Student: An arginine near the target's C-terminus stands out at this site. The target is a bacterial AlpA family phage regulatory protein, and the binder is an antibody Fv.

Target: MLSNVLRPKYAIKMLGISRAKFFDMQNPNSPRFEPTFPKRIRLGANSVGYLEHEIMEWLKSRQEA

Starting design: VH: QVQLVQSGAEVKKPGSSVKVSCKASGYTFKSYSIHWVRQAPGQGLEWMGIIPLNKGTAYYNQRFKGRVTITADESTSTAYMELSSLRSEDTAVYYCARGGRYRLYFDYWGQGTLVTVSS VL: DIVMTQTPLSLSVTPGQPASISCRSSQSLVHSNGLILLHWYLQKPGQSPQLLIYKNSNRASGVPDRFSGSGSGTDFTLKISRVEAEDVGVYYCMQDLQLPLTFGQGTKLEIK

The predicted pose of the binder on its target:
């Protein structure tokens, strides 16, 4: 099952967090690091994205609504 | 049903290494994470690290600073924990435990592997 | 590291009586998404630990309703409304807000 690919801007919007926090969560050296946060997908030489369903699943899993 | 079956007890000398295996069954191995937790005799629980199998990169408790290595072999549904430069203080029962794809707390635990470090 | 402190470290309870175990964290365990990332485990004698309560107040599958968790911020409580012989063991709280994951020291529950 394929999902939409979100650019960081839209993933940040969907999560409702700051850009700084979004990247901080992916930094292994941060106290706010999230080891299970969805992988980046390379879209080109300097382009990354995220699978929408993985962002939603991560959000739901940590929220468990 | 979910099972985590660990390798048998080991007796090791100080300065050596031990590698404990954790074979998973009853679920999609690469969709979950494996944690390692140890318990010294008569003591509490101490988290050692995690490998989220969908990502493949392990993360460690800094307390072990380069002495612990967590790996997995997806083809055999087996996770491994290797602890090097063993000391007598490393005598403990070592558990593997299943975390979620994204959640970190554990639901299923292996039976534990006693590692005894003595001279 | 987030320090988890349990009290008491042991307690003896007459069967049928209530028991209460406290867990305190060195910082709030409320995630920015609103979840309380505090869990309880039980290790029965000679067994591996088992999940008892997750996210403060949710009973794991198969856990009797005499077990309940409550609290917020830094102060959490596990209650057993009527202790039974099968409840003996060591109870641990754990946080999964930050790495490293950390446990309380454990509370040993015995029947007197």
């Amino acid at each position: 099952m394929l999902s939409n690919v979100l650019r960081p801007k839209y993933a940040i919007k969907m999560l409702g967090i700051s850009r700084a926090k979004f990247f901080d969560m992916q930094n292994p050296n941060s106290p706010r690091f999230e080891p299970t946060f969805p992988k980046r997908i390379r879209l080109g030489a300097n382009s990354v994205g995220y699978l929408e369903h993985e962002i939603m699943e991560w959000l739901k899993s940590r929220q468990e609504a | 049903q979910v099972q985590l079956v660990q390798s048998g007890a080991e007796v090791k000398k100080p300065g050596s290494s031990v590698k404990v295996s954790c074979k998973a069954s009853g679920y999609t191995f690469k969709s979950y994470s494996i944690h390692w937790v140890r318990q010294a005799p008569g003591q509490g629980l101490e988290w050692m690290g995690i490998i989220p199998l969908n990502k493949g990169t392990a993360y460690y408790n800094q307390r072990f600073k380069g002495r612990v290595t967590i790996t997995a072999d997806e083809s055999t549904s087996t996770a491994y924990m290797e602890l090097s430069s063993l000391r007598s203080e490393d005598t403990a029962v070592y558990y593997c435990a299943r975390g979620g794809r994204y959640r970190l707390y554990f639901d299923y635990w292996g039976q534990g592997t006693l590692v005894t470090v003595s001279s | 590291d987030i320090v988890m402190t349990q009290t008491p470290l042991s307690l003896s309870v007459t069967p049928g009586q209530p028991a209460s175990i406290s867990c305190r964290s060195s910082q709030s365990l409320v995630h920015s998404n609103g979840l309380i990332l505090l869990h309880w485990y039980l290790q029965k004698p000679g067994q591996s630990p088992q999940l008892l309560i997750y996210k403060n107040s949710n009973r794991a599958s198969g856990v009797p309703d005499r077990f309940s968790g409550s609290g917020s911020g830094t102060d959490f409580t596990l209650k057993i409304s009527r202790v039974e012989a099968e409840d003996v063991g060591v109870y641990y709280c754990m946080q999964d807000l930050q790495l490293p994951l950390t446990f309380g020291q454990g509370t040993k529950l015995e029947i007197k």

How does the binder meet that arginine?

Tutor: VL D96 forms a salt bridge with it, target R62, while VH loops cover the target's P35 and T36. Binder residues carry VH or VL here, unprefixed ones are the target's, and numbering is sequential along each chain. Every structure and effect on binding comes from a computational prediction, with nothing measured. The parent is the best design so far.

Student: Take VH N to G at position 54 with VL K to S at position 55. The asparagine grazes K39, and the lysine hydrogen-bonds to the S61 backbone. Is this a better binder than the start?

Tutor: No, it is predicted to be poorer. No reliable pose emerges, so losing the lysine's bond is only a possible cause.

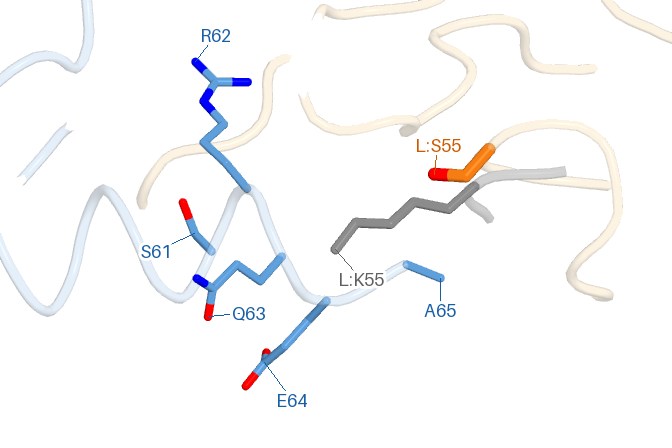
VL K to S at position 55 near target S61 and R62, with the old side chain gray, the new orange and target residues blue. Only one of the repeated predictions is pictured each time, with dashes for its possible hydrogen bonds; some don't hold up in repeat predictions, and the text doesn't count them.

Student: Should VH Y to H at position 32 bind worse than the parent? The tyrosine has no stable target contact.

Tutor: No, it should bind about the same. Histidine makes none either, which probably explains the tolerance. The parent stays.

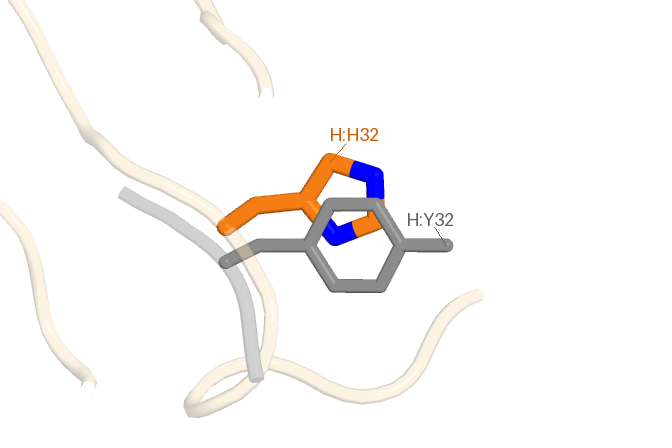
VH Y to H at position 32, with no target residue close enough to draw.

Student: VH Y59 rests on F33 and P35. VH Y102 lies against T36, E57, W58 and S61, its backbone bonded to T36. Would Y to F at position 59 with Y to R at position 102 hurt the grip?

Tutor: Yes, predicted binding weakens, and the pose is uncertain. Arginine may fit poorly where a flat ring sat, but the lost hydroxyl at VH 59 could also matter.

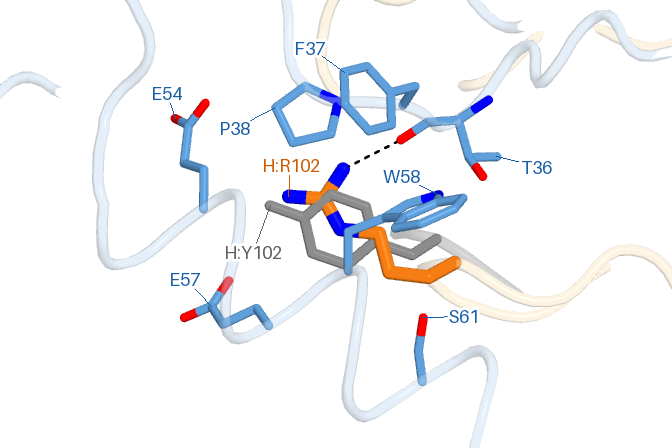
VH Y to R at position 102, near target T36, E54, E57 and W58.

Student: VH R103 bonds to S61 through its backbone, and VL H31 hydrogen-bonds to E34. Good or bad for binding: VH R to D at position 103 with VL H to T at position 31?

Tutor: Good, by a large predicted margin, and this becomes the parent. The aspartate forms a salt bridge with R62, while the threonine has no stable contact. VH Y102 gains a hydrogen bond to E57, and VL L35 reaches A65. Removing a positive charge beside R62 plausibly helps, though neither replacement is tested alone.

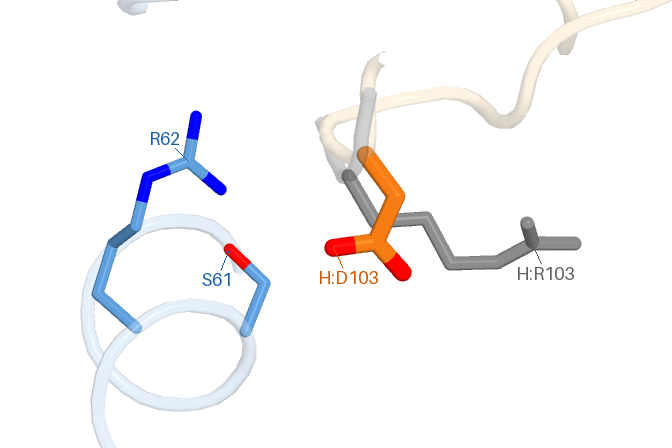
VH R to D at position 103, beside target S61 and R62.

Student: Now VH N54 bonds to K39 through its backbone, and VL L35 touches R62, E64 and A65. Does VH N to W at position 54 with VL L to V at position 35 make a better binder?

Tutor: Yes, it is predicted to, and both carry forward. Tryptophan lies against T36, which VH K55 stops touching. Valine meets Q63, E64 and A65, and VL T31 reaches Q63. The broad ring may cover T36 better, and the shorter valine may accommodate the target's tail.

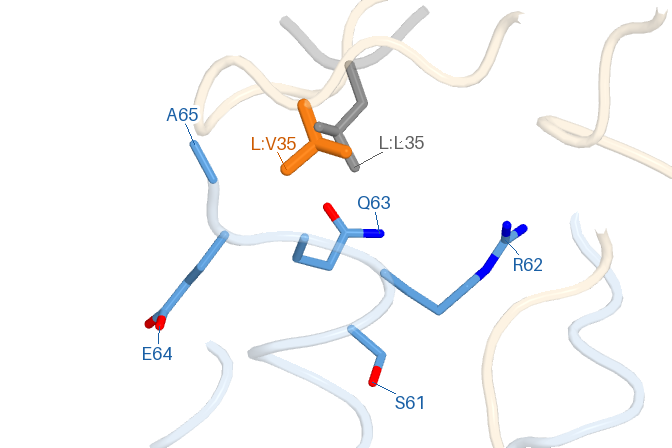
VL L to V at position 35, along target S61 through A65.

Student: Should VH W to G at position 54 with VL Q to E at position 98 bind worse? The tryptophan covers T36, and the glutamine only brushes P31.

Tutor: Yes, far worse in the prediction. Glycine loses the contact, glutamate still only brushes P31, and VH K55 loses its hydrogen bonds to the P35 and F37 backbone. Glycine may loosen that VH loop, although the added charge could contribute.

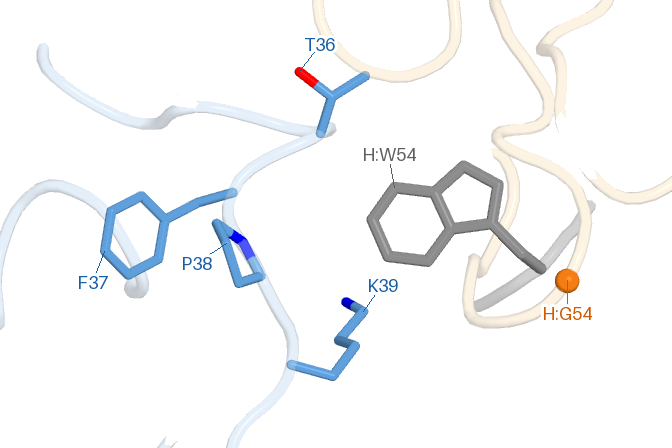
VH W to G at position 54, beside target T36 through K39.

Student: VH Y59 now touches P28, F33 and P35, while VH Y102 contacts T36, E57 and W58. Would Y to I at position 59 with Y to R at position 102 hurt the grip?

Tutor: Yes, modelled binding weakens sharply. Isoleucine keeps only F33. Arginine retains the backbone bond to T36 and makes salt bridges with E54 and E57, but these apparently cannot make up for losing two aromatic rings.

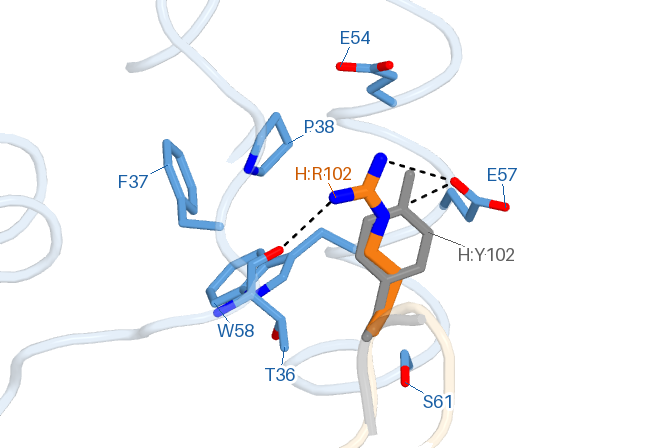
VH Y to R at position 102, among target T36, E54, E57 and W58.

Student: Good or bad: VH Y to E at position 102 with VL L to F at position 99? The tyrosine has those same contacts, and the leucine sits against F33 and P35.

Tutor: Very bad for predicted binding, with no dependable pose. Glutamate might be repelled by E54 and E57, and phenylalanine might crowd the leucine's spot.

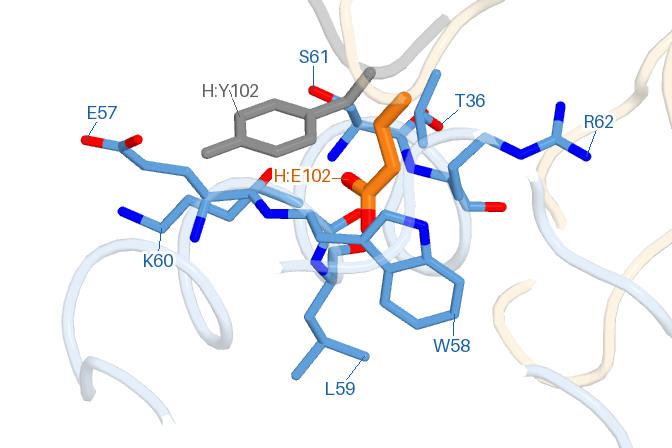
VH Y to E at position 102, overlaid on the parent's pose near target T36, E57 and W58.

Student: VH S33 grazes T36, and VL L37 grazes R62. Is VH S to K at position 33 with VL L to D at position 37 a better binder?

Tutor: No, it is predicted to be much poorer, and it cannot be placed with confidence. Charges at these positions may disturb the antibody's own packing, but no contacts are available to confirm that.

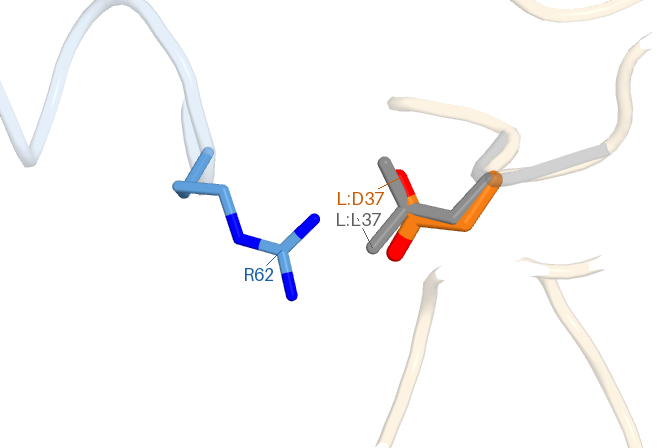
VL L to D at position 37, overlaid on the parent's pose near target R62.

Student: Should VL V to L at position 35 alone bind worse? The valine touches Q63, E64 and A65.

Tutor: Yes, it is expected to bind worse than the parent. Leucine touches R62 instead of Q63, keeping the other two. This isolates a benefit of valine, whose compact shape probably suits the tail.

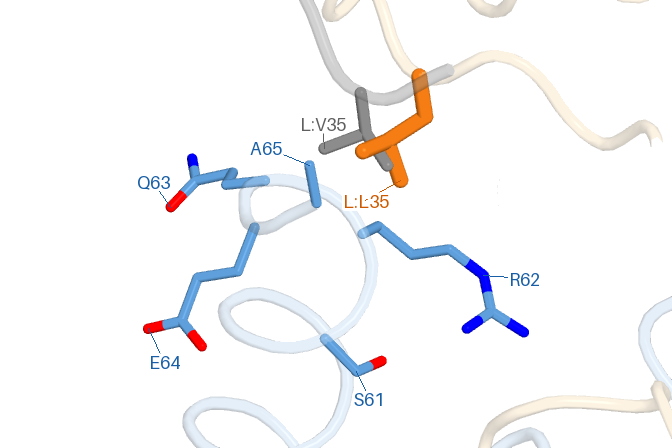
VL V to L at position 35, along target S61 through A65.

Student: Would VL L to Y at position 37 hurt the grip, given that the leucine hardly reaches R62?

Tutor: Yes, computed binding weakens. Tyrosine hardly reaches it either. VH Y102, VH D103 and VL N33 gain polar bonds to R62, but packing is lost on P35, T36 and R62. The larger ring may displace its neighbours.

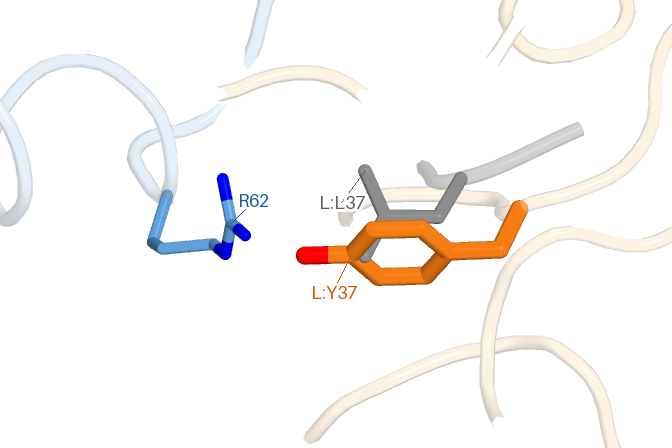
VL L to Y at position 37, near target R62.

Student: Good or bad: VH W to Y at position 54 with VL V to K at position 35? The tryptophan rests on T36, and the valine on Q63 through A65.

Tutor: Bad, according to the prediction. Tyrosine keeps T36 and hydrogen-bonds to its backbone, while lysine lies along R62, Q63 and E64. Despite other gains, VH I50 loses P35 and VL T31 loses Q63. A long side chain at VL 35 may again fit poorly, though the two effects cannot be separated.

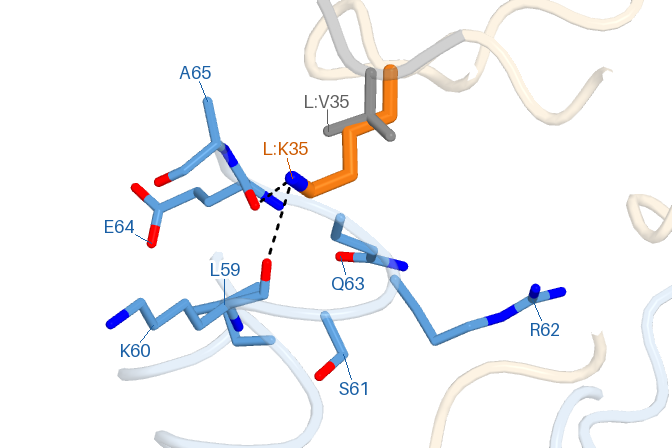
VL V to K at position 35, beside target L59 through A65.

Student: VH R101 skims T36 and E54, while VL D96 holds R62 by a salt bridge and a backbone hydrogen bond. Is VH R to L at position 101 with VL D to S at position 96 a better binder?

Tutor: No, it is predicted to be far poorer. Leucine only skims the target, and serine has no lasting contact. VH L104 also leaves R62. Losing the aspartate's hold is the likeliest cause, even though VH D103 regains a bridge to R62, but the leucine may share the blame.

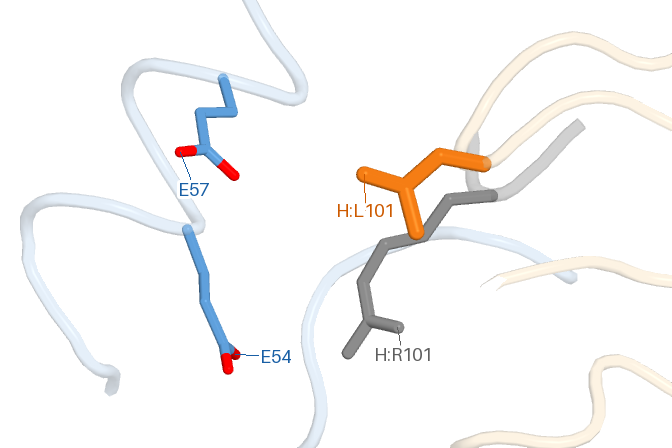
VH R to L at position 101, near target E54 and E57.

Student: Should VL N to G at position 33 bind worse? The asparagine makes only glancing contact with Q63, E64 and A65.

Tutor: No, it should bind better, and it becomes the parent. Glycine forms backbone-to-backbone hydrogen bonds with Q63 and A65. Having no side chain probably lets the loop turn and lie closer to the tail.

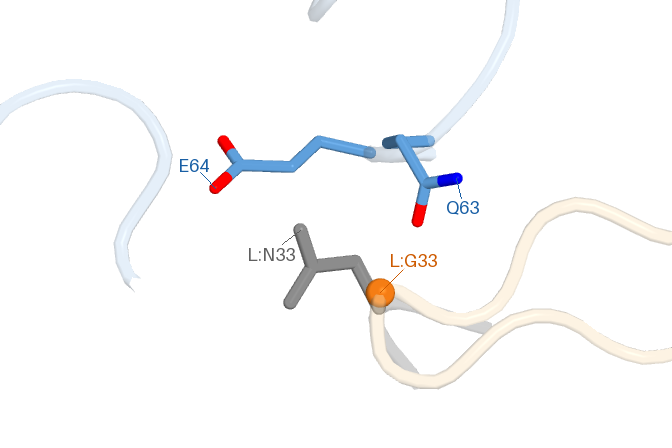
VL N to G at position 33, beside target Q63 and E64.

Student: VL T31 now touches Q63 and hydrogen-bonds to its backbone, and VL S32 brushes it. Would T to I at position 31 with S to D at position 32 hurt the grip?

Tutor: Yes, predicted binding falls steeply. Isoleucine shifts to R62, and aspartate merely grazes K21 and R62. VL G33 loses its bond to Q63, and VH L104 loses T36 and R62. The threonine's hydroxyl may help align the tail, though the new charge could also disrupt it.

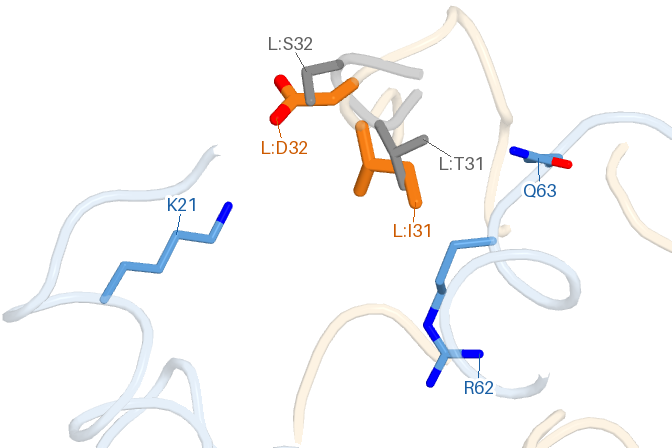
VL T to I at position 31 and S to D at position 32, near target K21, R62 and Q63.

Student: Good or bad: VH Y to F at position 102 with VL G to N at position 33? The tyrosine bonds to T36 and E57 and lies against W58, and the glycine pairs with the tail's backbone.

Tutor: Bad, as modelled. Phenylalanine packs broadly and keeps the T36 bond, but cannot hydrogen-bond to E57. Asparagine touches Q63 without the backbone pairing. Undoing the glycine could explain the loss by itself, so the hydroxyl's worth is unsettled.

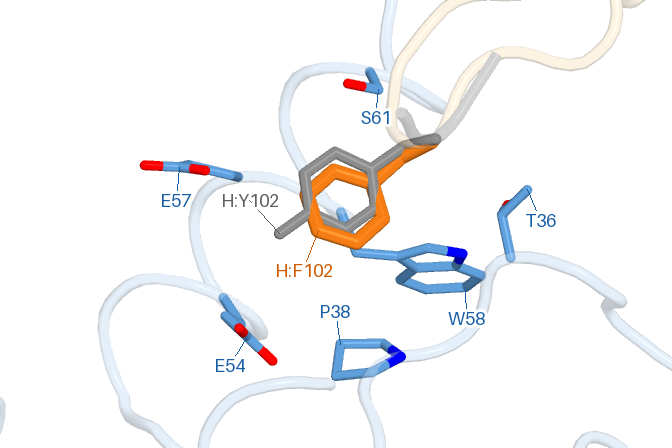
VH Y to F at position 102, among target T36, P38, E54, E57 and W58.

Student: Which design ranks highest overall?

Tutor: The one with VH W54 and D103 and VL T31, G33 and V35. It is predicted to bind far better than the start, with a confidently modelled interface.

Final design: VH: QVQLVQSGAEVKKPGSSVKVSCKASGYTFKSYSIHWVRQAPGQGLEWMGIIPLWKGTAYYNQRFKGRVTITADESTSTAYMELSSLRSEDTAVYYCARGGRYDLYFDYWGQGTLVTVSS VL: DIVMTQTPLSLSVTPGQPASISCRSSQSLVTSGGVILLHWYLQKPGQSPQLLIYKNSNRASGVPDRFSGSGSGTDFTLKISRVEAEDVGVYYCMQDLQLPLTFGQGTKLEIK

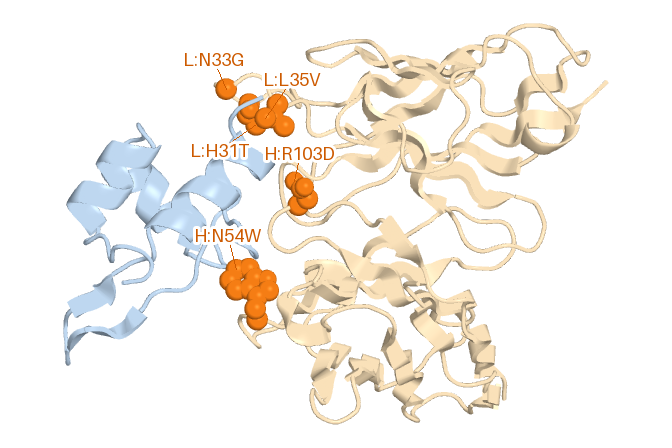
The final complex, with the target pale blue, the binder pale orange and side chains that differ from the start as orange spheres.

Student: So what does this target want from a binder?

Tutor: The predictions favor aromatic and aliphatic cover over F33, P35 and T36, from VH I50, W54, Y59 and L104 and VL L99, with VH K55 bonding to that loop's backbone. On the helix, they favor an aromatic ring at VH 102 against E57 and W58, and an acid at VL 96 for R62. Aspartate at VH 103 may help too, although its salt bridge does not persist in the final design. Along the tail, they favor small residues: threonine, glycine and valine at VL 31, 33 and 35.

They disfavor longer side chains at VL 35 and tyrosine at VL 37. Designs with a charge at VH 102 or glycine at VH 54 also rank lower, though always alongside another replacement. Extra polar bonds generally do not pay here when packing is lost to make them.